Student: A tyrosine stands out on this target, on a helix that also carries an arginine and a run of greasy side chains. What protein is it?

Tutor: A BTB domain-containing protein from Pleosporaceae, or possibly one domain of it. Every structure and change in binding we discuss is a computed prediction, unconfirmed by measurement.

Student: Here is the target: MNLHEKGDVEVQIQQSRFFISSSVMSETSPEFKKLFTTQSGTLRKSIELPDEDPEAFYLVCQSAHGSFIPQSHISLQTLVNMADAIQRYKIPTTSRVHHTVAYSFITQTLRPETISTPKLLMLIRVAKVLGHTPNTTPTSSFLE

And here is the starting design, a two-helix minibinder: MSPAIRELLAVLHKLIEEPIVYYKGEIKEIEEQGGPEEDKKMVERMLKDVQENLVLVKKLRAQ

Predicted starting complex, target first:
Amino acid sequence: MNLHEKGDVEVQIQQSRFFISSSVMSETSPEFKKLFTTQSGTLRKSIELPDEDPEAFYLVCQSAHGSFIPQSHISLQTLVNMADAIQRYKIPTTSRVHHTVAYSFITQTLRPETISTPKLLMLIRVAKVLGHTPNTTPTSSFLE
Amino acid sequence: MSPAIRELLAVLHKLIEEPIVYYKGEIKEIEEQGGPEEDKKMVERMLKDVQENLVLVKKLRAQ
């Protein structure tokens, strides 16, 4: 799977392999910059992320590279995994990735169907991530 | 309405304006660069959805 024709880093997550642009990901977050470079400053050509969810990480990368993500097929579990990636990699609120996750969160929270307790807990986790930005006072502190 | 849902609605309300601004900017960029009409229509649908959701959130919170 190739996200970018000129990808310079291969990411391996479990059985999935895809190429990404290190410059695009580094502009998205300084944590990605740290991930893609050695201590000497040399670009890593290949990295393994065995603890990441392949689908969610792929969608994070796809969004960071400027692709539009079809919202009709993002499961709530994938949304939670993408929110976890925002928190893990400290992706800022100005990123397209953050806006993509926020859009999906809004859409799934406002669906007219009854929200089961498991779905409510997942939505609360996404809300905690989205509400704890470095530059805003969290409105969801009681949700902790 | 449960306290948890009330707090979710409050978070939604706070978050929802950033996507609106972002999508309006995307539409303008597509128009200025002569980008594909399909891309523009997709972003316009997303913008409309978020704007309608903002109206709904305001209504629900007023209850």

How do they meet?

Tutor: The binder's first helix lays leucines against target Phe105, Ile106 and Leu110, with binder Tyr22 and Glu26 at target Arg96. Its second helix covers target Phe68 and that tyrosine, Tyr103. Substitutions are always in the binder, and each variant is compared with the parent, the best design so far.

Student: What about p.Leu12Trp/p.Met42Val? Leu12 lies against target Phe105, Ile106, Thr109 and Leu110, and Met42 against target Phe68.

Tutor: Predicted binding is about the same, so the parent stays. The binder shifts, tryptophan keeps those partners except Thr109, and valine loses Phe68. Gains and losses may cancel.

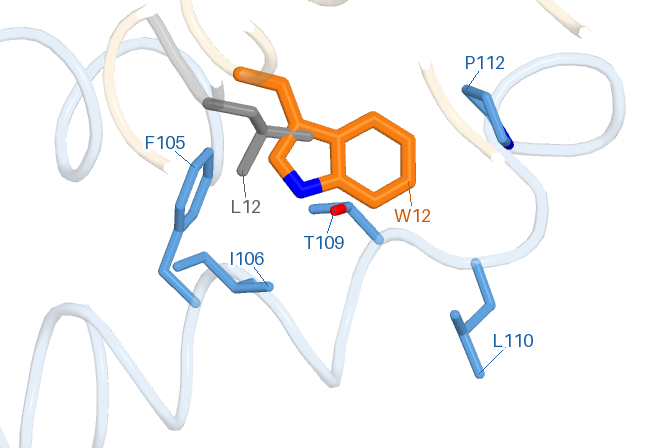
The site of p.Leu12Trp, with the old side chain gray, the new one orange, and target residues including Phe105, Ile106 and Leu110 blue. Each close-up shows one of several predicted models, with close polar atoms joined by dashes; the description keeps to bonds found in a majority of the models.

Student: Tyr23, on the first helix, only grazes target His99 and Tyr103. What does p.Tyr23Val do?

Tutor: It is predicted to bind worse, and the model cannot place it reliably. A short, branched side chain may leave a gap that the ring fills.

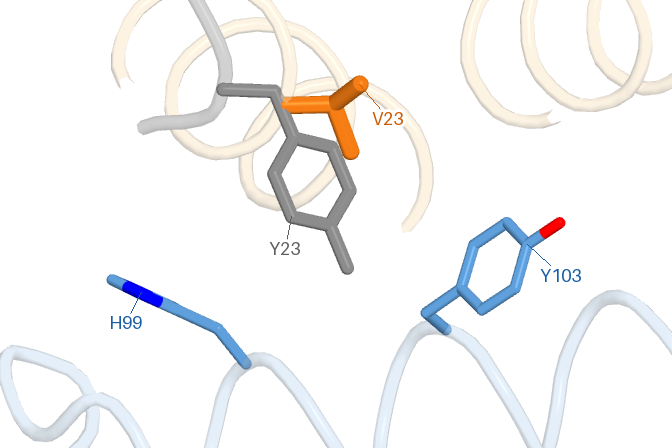
The site of p.Tyr23Val, with target His99 and Tyr103.

Student: And p.Lys59Arg, late in the second helix, where lysine makes no lasting target contact?

Tutor: No real change is predicted. Arginine keeps the charge and also stays clear of the target.

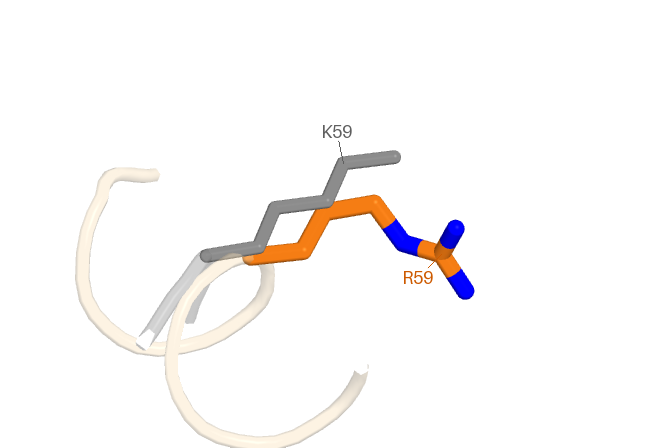
The site of p.Lys59Arg, with no target residue near enough to draw.

Student: Pro3, at the start of the first helix, has no stable partner either. How does p.Pro3Val fare?

Tutor: It is predicted to bind much as the parent does. Valine finds no partner, so the position seems peripheral.

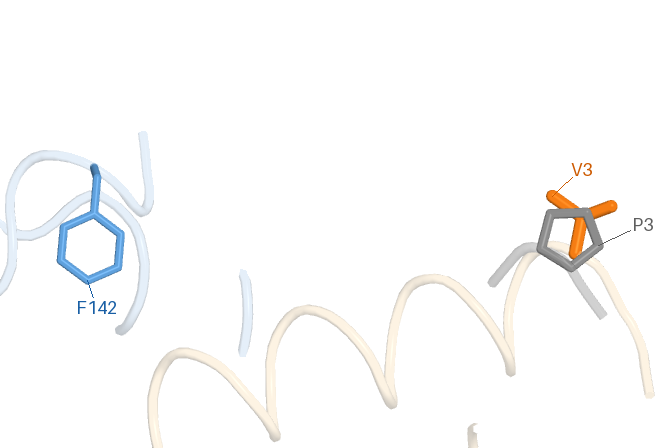
The site of p.Pro3Val, with target Phe142.

Student: Take p.Ile16Met/p.Asn53Lys. Both old residues touch target Ile106, and Asn53 also meets target Leu110.

Tutor: This variant is predicted to bind better and becomes the parent. Methionine keeps Ile106, lysine adds target Thr107, and binder Glu18 now meets target His99. Long, flexible chains may mould to this greasy ridge, but neither substitution can be credited alone.

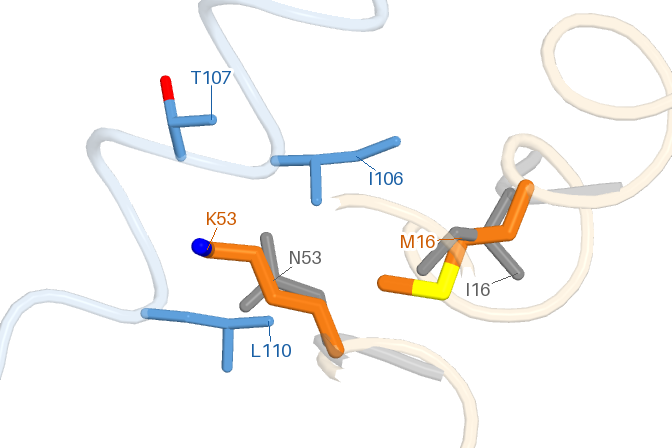
The sites of p.Ile16Met/p.Asn53Lys, with target Ile106, Thr107 and Leu110.

Student: What of p.Glu18Arg/p.Lys53Ser, given Glu18 on target His99 and Lys53 along that ridge?

Tutor: The prediction is essentially level, and the parent stands. Arginine keeps His99 and reaches target Thr93, while serine merely brushes the ridge. One could be compensating for the other.

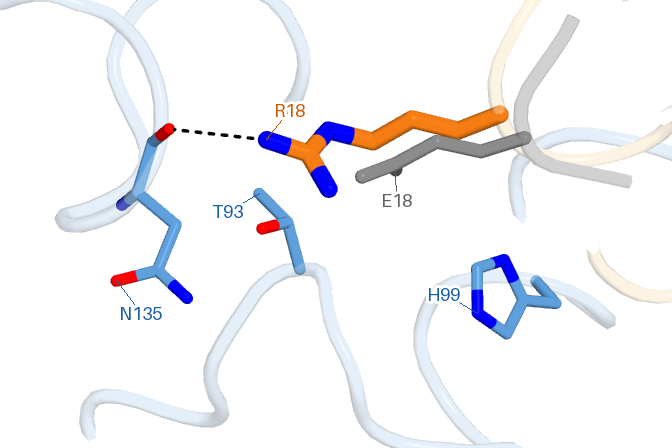
The site of p.Glu18Arg, with target Thr93, His99 and Asn135.

Student: Tyr22 hydrogen-bonds to target Arg96 and rests against both it and target His99. What happens with p.Tyr22Glu?

Tutor: Predicted binding is worse, with no trustworthy pose. Glutamate could in principle pair with arginine, but it lacks the broad ring that probably matters here.

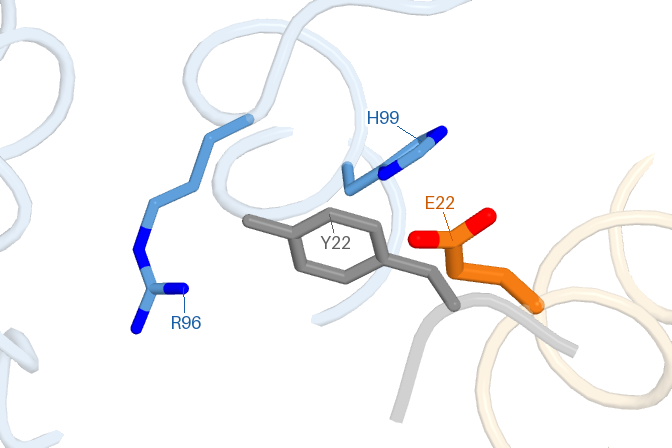
The site of p.Tyr22Glu, with target Arg96 and His99.

Student: And p.Tyr22Asn, replacing that same ring with a neutral amide?

Tutor: It too is predicted to bind worse, and its placement is uncertain. Since charged and neutral replacements both suffer, lost packing is the likelier explanation.

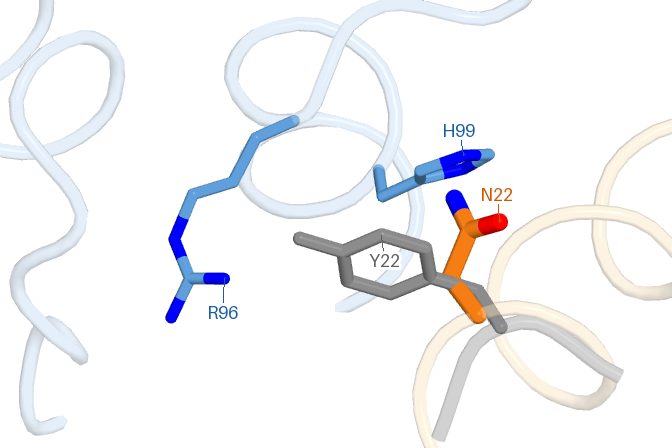
The p.Tyr22Asn variant overlaid on the parent's pose, with target Arg96 and His99.

Student: On the second helix, Leu56 now just skims target Leu110. How about p.Leu56Glu?

Tutor: Predicted binding hardly moves. Glutamate makes no lasting contact, and binder Leu12 and Val57 lose Leu110, while binder Ile5 gains target Pro112. This edge seems forgiving.

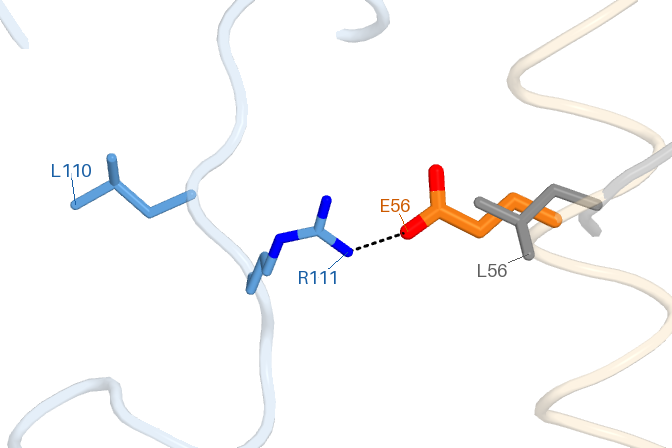
The site of p.Leu56Glu, with target Leu110 and Arg111.

Student: Met46, on the same helix, leans on target Tyr103. What does p.Met46Leu give?

Tutor: A variant predicted to bind worse, without a dependable pose. Both residues are hydrophobic, so shape may be the issue: branched leucine might not settle against the ring as methionine does.

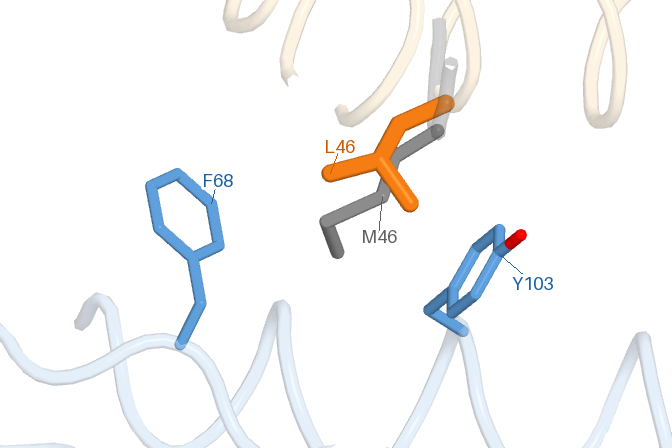
The site of p.Met46Leu, with target Phe68 and Tyr103.

Student: Consider p.Leu15Gln/p.Tyr23Phe. Leu15 sits against target Phe105 and Leu130, and Tyr23 now against target Tyr103.

Tutor: The pair is predicted to bind worse, and no convincing pose emerges. Burying a polar amide among greasy residues could be costly, though this variant alone cannot assign blame.

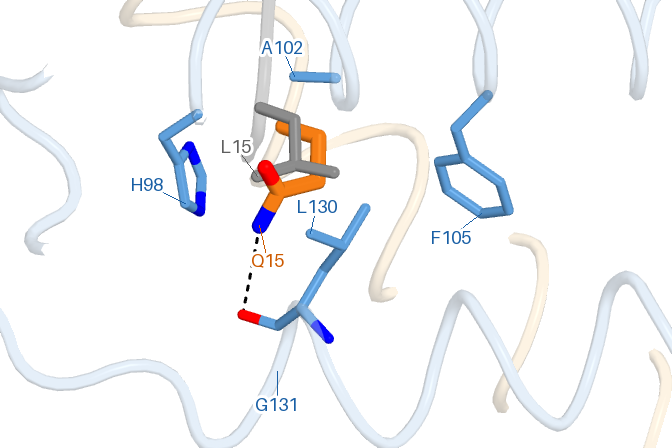
The site of p.Leu15Gln, with target Ala102, Phe105 and Leu130.

Student: Then p.Tyr23Phe by itself, removing only the hydroxyl from the ring beside target Tyr103?

Tutor: That is predicted to bind far better, and it is the new parent. Phenylalanine contacts target His99 as well as Tyr103, and the binder shifts, letting its Glu7 form a salt bridge with target Lys128. Perhaps the ring nestles in more easily with no hydroxyl to accommodate. This also points to Gln15 as the previous variant's liability.

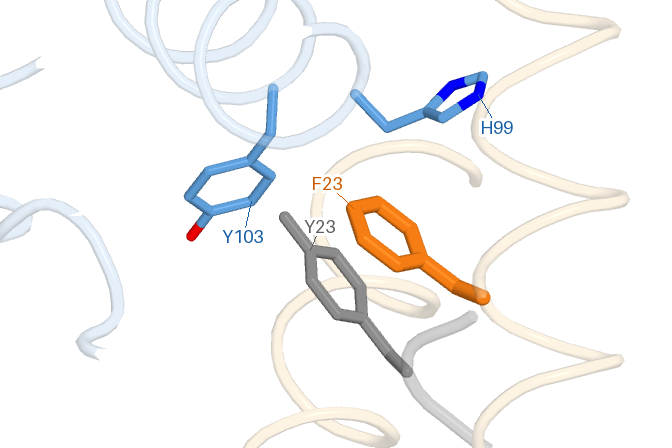
The site of p.Tyr23Phe, with target His99 and Tyr103.

Student: What about p.Tyr22Asn/p.Glu26Trp? Tyr22 covers target Arg96 and His99, and Glu26 forms a salt bridge with Arg96.

Tutor: Predicted binding is far worse. Asparagine hydrogen-bonds to His99 but leaves Arg96, and tryptophan touches Arg96 without pairing with its charge. The binder moves, breaking the bridge to target Lys128. Asn22 was already unfavorable alone, so the tryptophan's share is unclear.

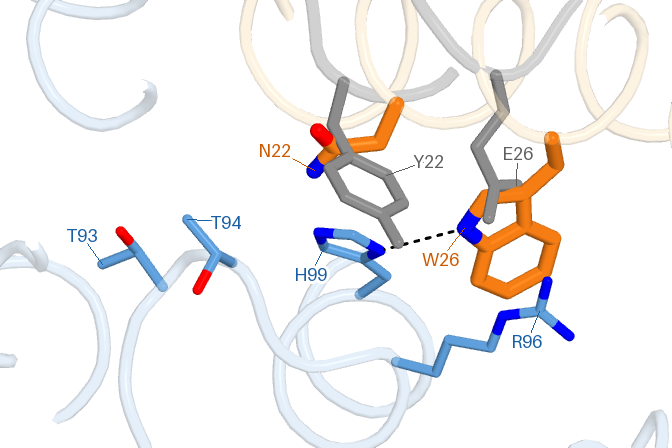
The sites of p.Tyr22Asn/p.Glu26Trp, with target Thr93, Thr94, Arg96 and His99.

Student: Asp39, early in the second helix, has no steady partner in this parent. And p.Asp39Glu?

Tutor: It is predicted to bind better and is carried forward. Glutamate forms a salt bridge with target Arg96, presumably because an extra methylene brings the charge within reach.

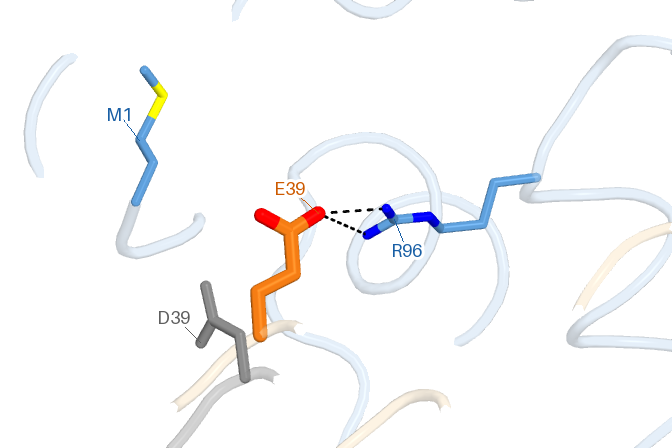
The site of p.Asp39Glu, with target Met1 and Arg96.

Student: Glu18 now touches target Thr93 and His99 and hydrogen-bonds to target His132. How does p.Glu18Ser do?

Tutor: This one is predicted to bind far worse. Serine hydrogen-bonds to His99 but loses Thr93 and His132. Arginine was tolerated here, albeit with a second substitution in an earlier parent, so length may matter more than charge.

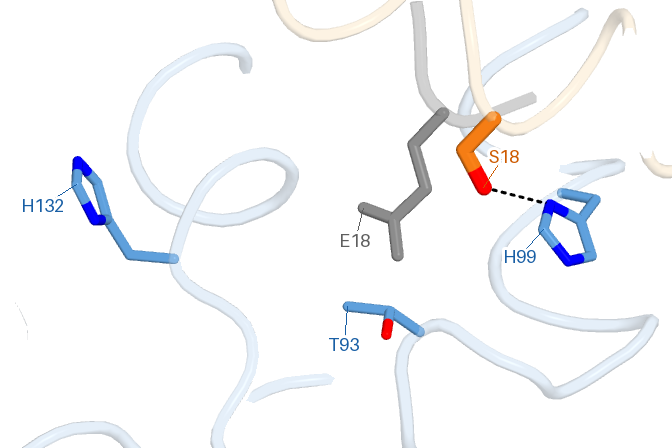
The site of p.Glu18Ser, with target Thr93, His99 and His132.

Student: What of p.Glu26Gln/p.Asp49Glu? Glu26 pairs with target Arg96, while Asp49 lies against target Tyr103 and hydrogen-bonds to it.

Tutor: Together they are predicted to bind far worse. Glutamine scarcely reaches Arg96, Glu49 keeps the hydrogen bond but loses the packing, and the pose shifts. The missing salt bridge is a plausible cause, but either substitution could contribute.

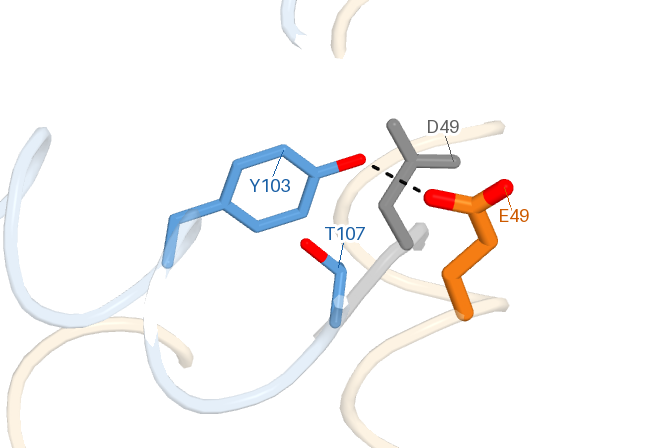
The site of p.Asp49Glu, with target Tyr103 and Thr107.

Student: And p.Ala4Lys/p.Pro19Gly, in the first helix? Ala4 touches target Leu120, and Pro19 lightly brushes target His99, Ala102 and Ile106.

Tutor: The variant is predicted to bind better and takes over as parent. Lysine lies against target Ile124, and glycine only grazes His99. In the shifted pose, binder Leu8 gains target Phe105 and Thr109, and binder Leu12 regains target Ile106, though the Lys128 bridge goes. Removing proline may let the helix reseat, but the lysine could matter as much.

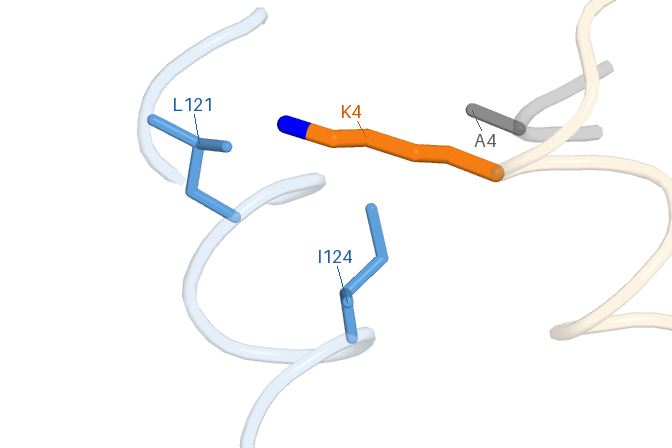
The site of p.Ala4Lys, with the old binder overlaid on the new pose, beside target Leu121 and Ile124.

Student: Leu15 now contacts target Ala102, Phe105 and Leu130. What does p.Leu15Val do?

Tutor: Predicted binding is roughly unchanged, so the parent remains. Valine keeps Phe105 and Leu130 and trades Ala102 for target Ile106. Binder Val11 also reaches Phe105 and Leu130, perhaps making up for the smaller side chain.

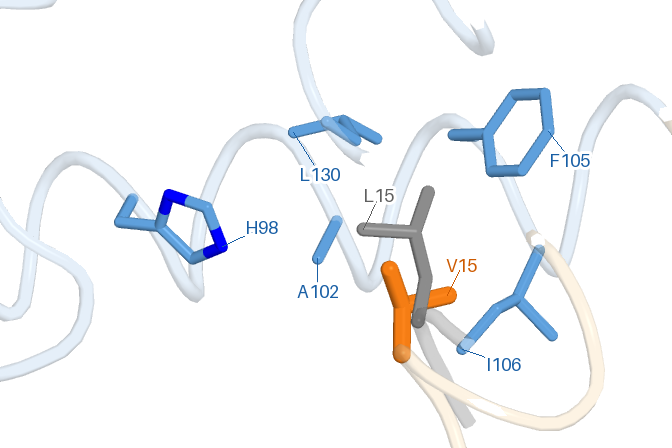
The site of p.Leu15Val, with target Ala102, Phe105, Ile106 and Leu130.

Student: Which design is best overall?

Tutor: The one carrying p.Ala4Lys/p.Ile16Met/p.Pro19Gly/p.Tyr23Phe/p.Asp39Glu/p.Asn53Lys. It is predicted to bind far better than the start, with a confidently modelled interface. Its sequence is: MSPKIRELLAVLHKLMEEGIVYFKGEIKEIEEQGGPEEEKKMVERMLKDVQEKLVLVKKLRAQ

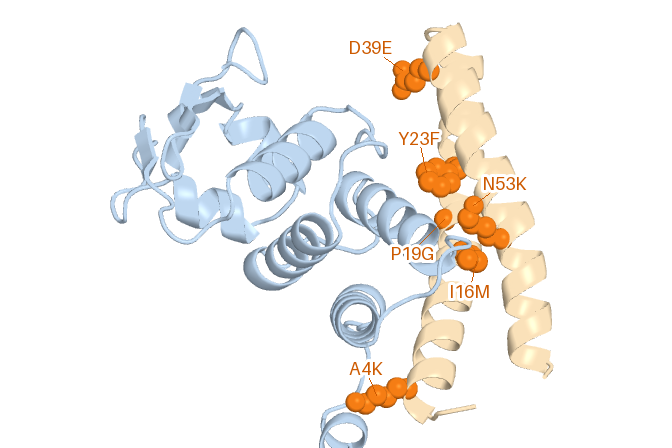
The whole final complex, with the target pale blue, the binder pale orange, and side chains that differ from the start as orange spheres.

Student: So what does this target want from a binder?

Tutor: The predictions favor hydrophobic side chains at binder positions 8, 11, 12, 15 and 16, over the surface running from target Leu110 through Ile106 and Phe105 to Leu130. Around target Tyr103 and Phe68, they favor phenylalanine at binder position 23 and methionine at 46, with binder Asp49 hydrogen-bonding to the tyrosine.

At target Arg96, they favor the ring of binder Tyr22 and the charge of binder Glu26, although Glu26 is only ever replaced alongside another residue. Glutamate at binder position 39 also helps, but its salt bridge is not among the final model's steady contacts. Position 18 seems to prefer a long side chain. Lys4, Gly19, Met16 and Lys53 arrive in pairs, so their individual worth is unknown, and binder positions 3, 56 and 59 look permissive.

Student: And what should a binder avoid?

Tutor: The predictions disfavor losing the ring at binder position 22 or 23, serine at 18 and leucine at 46. Less certainly, they argue against a polar residue at 15 and against removing the negative charge at 26.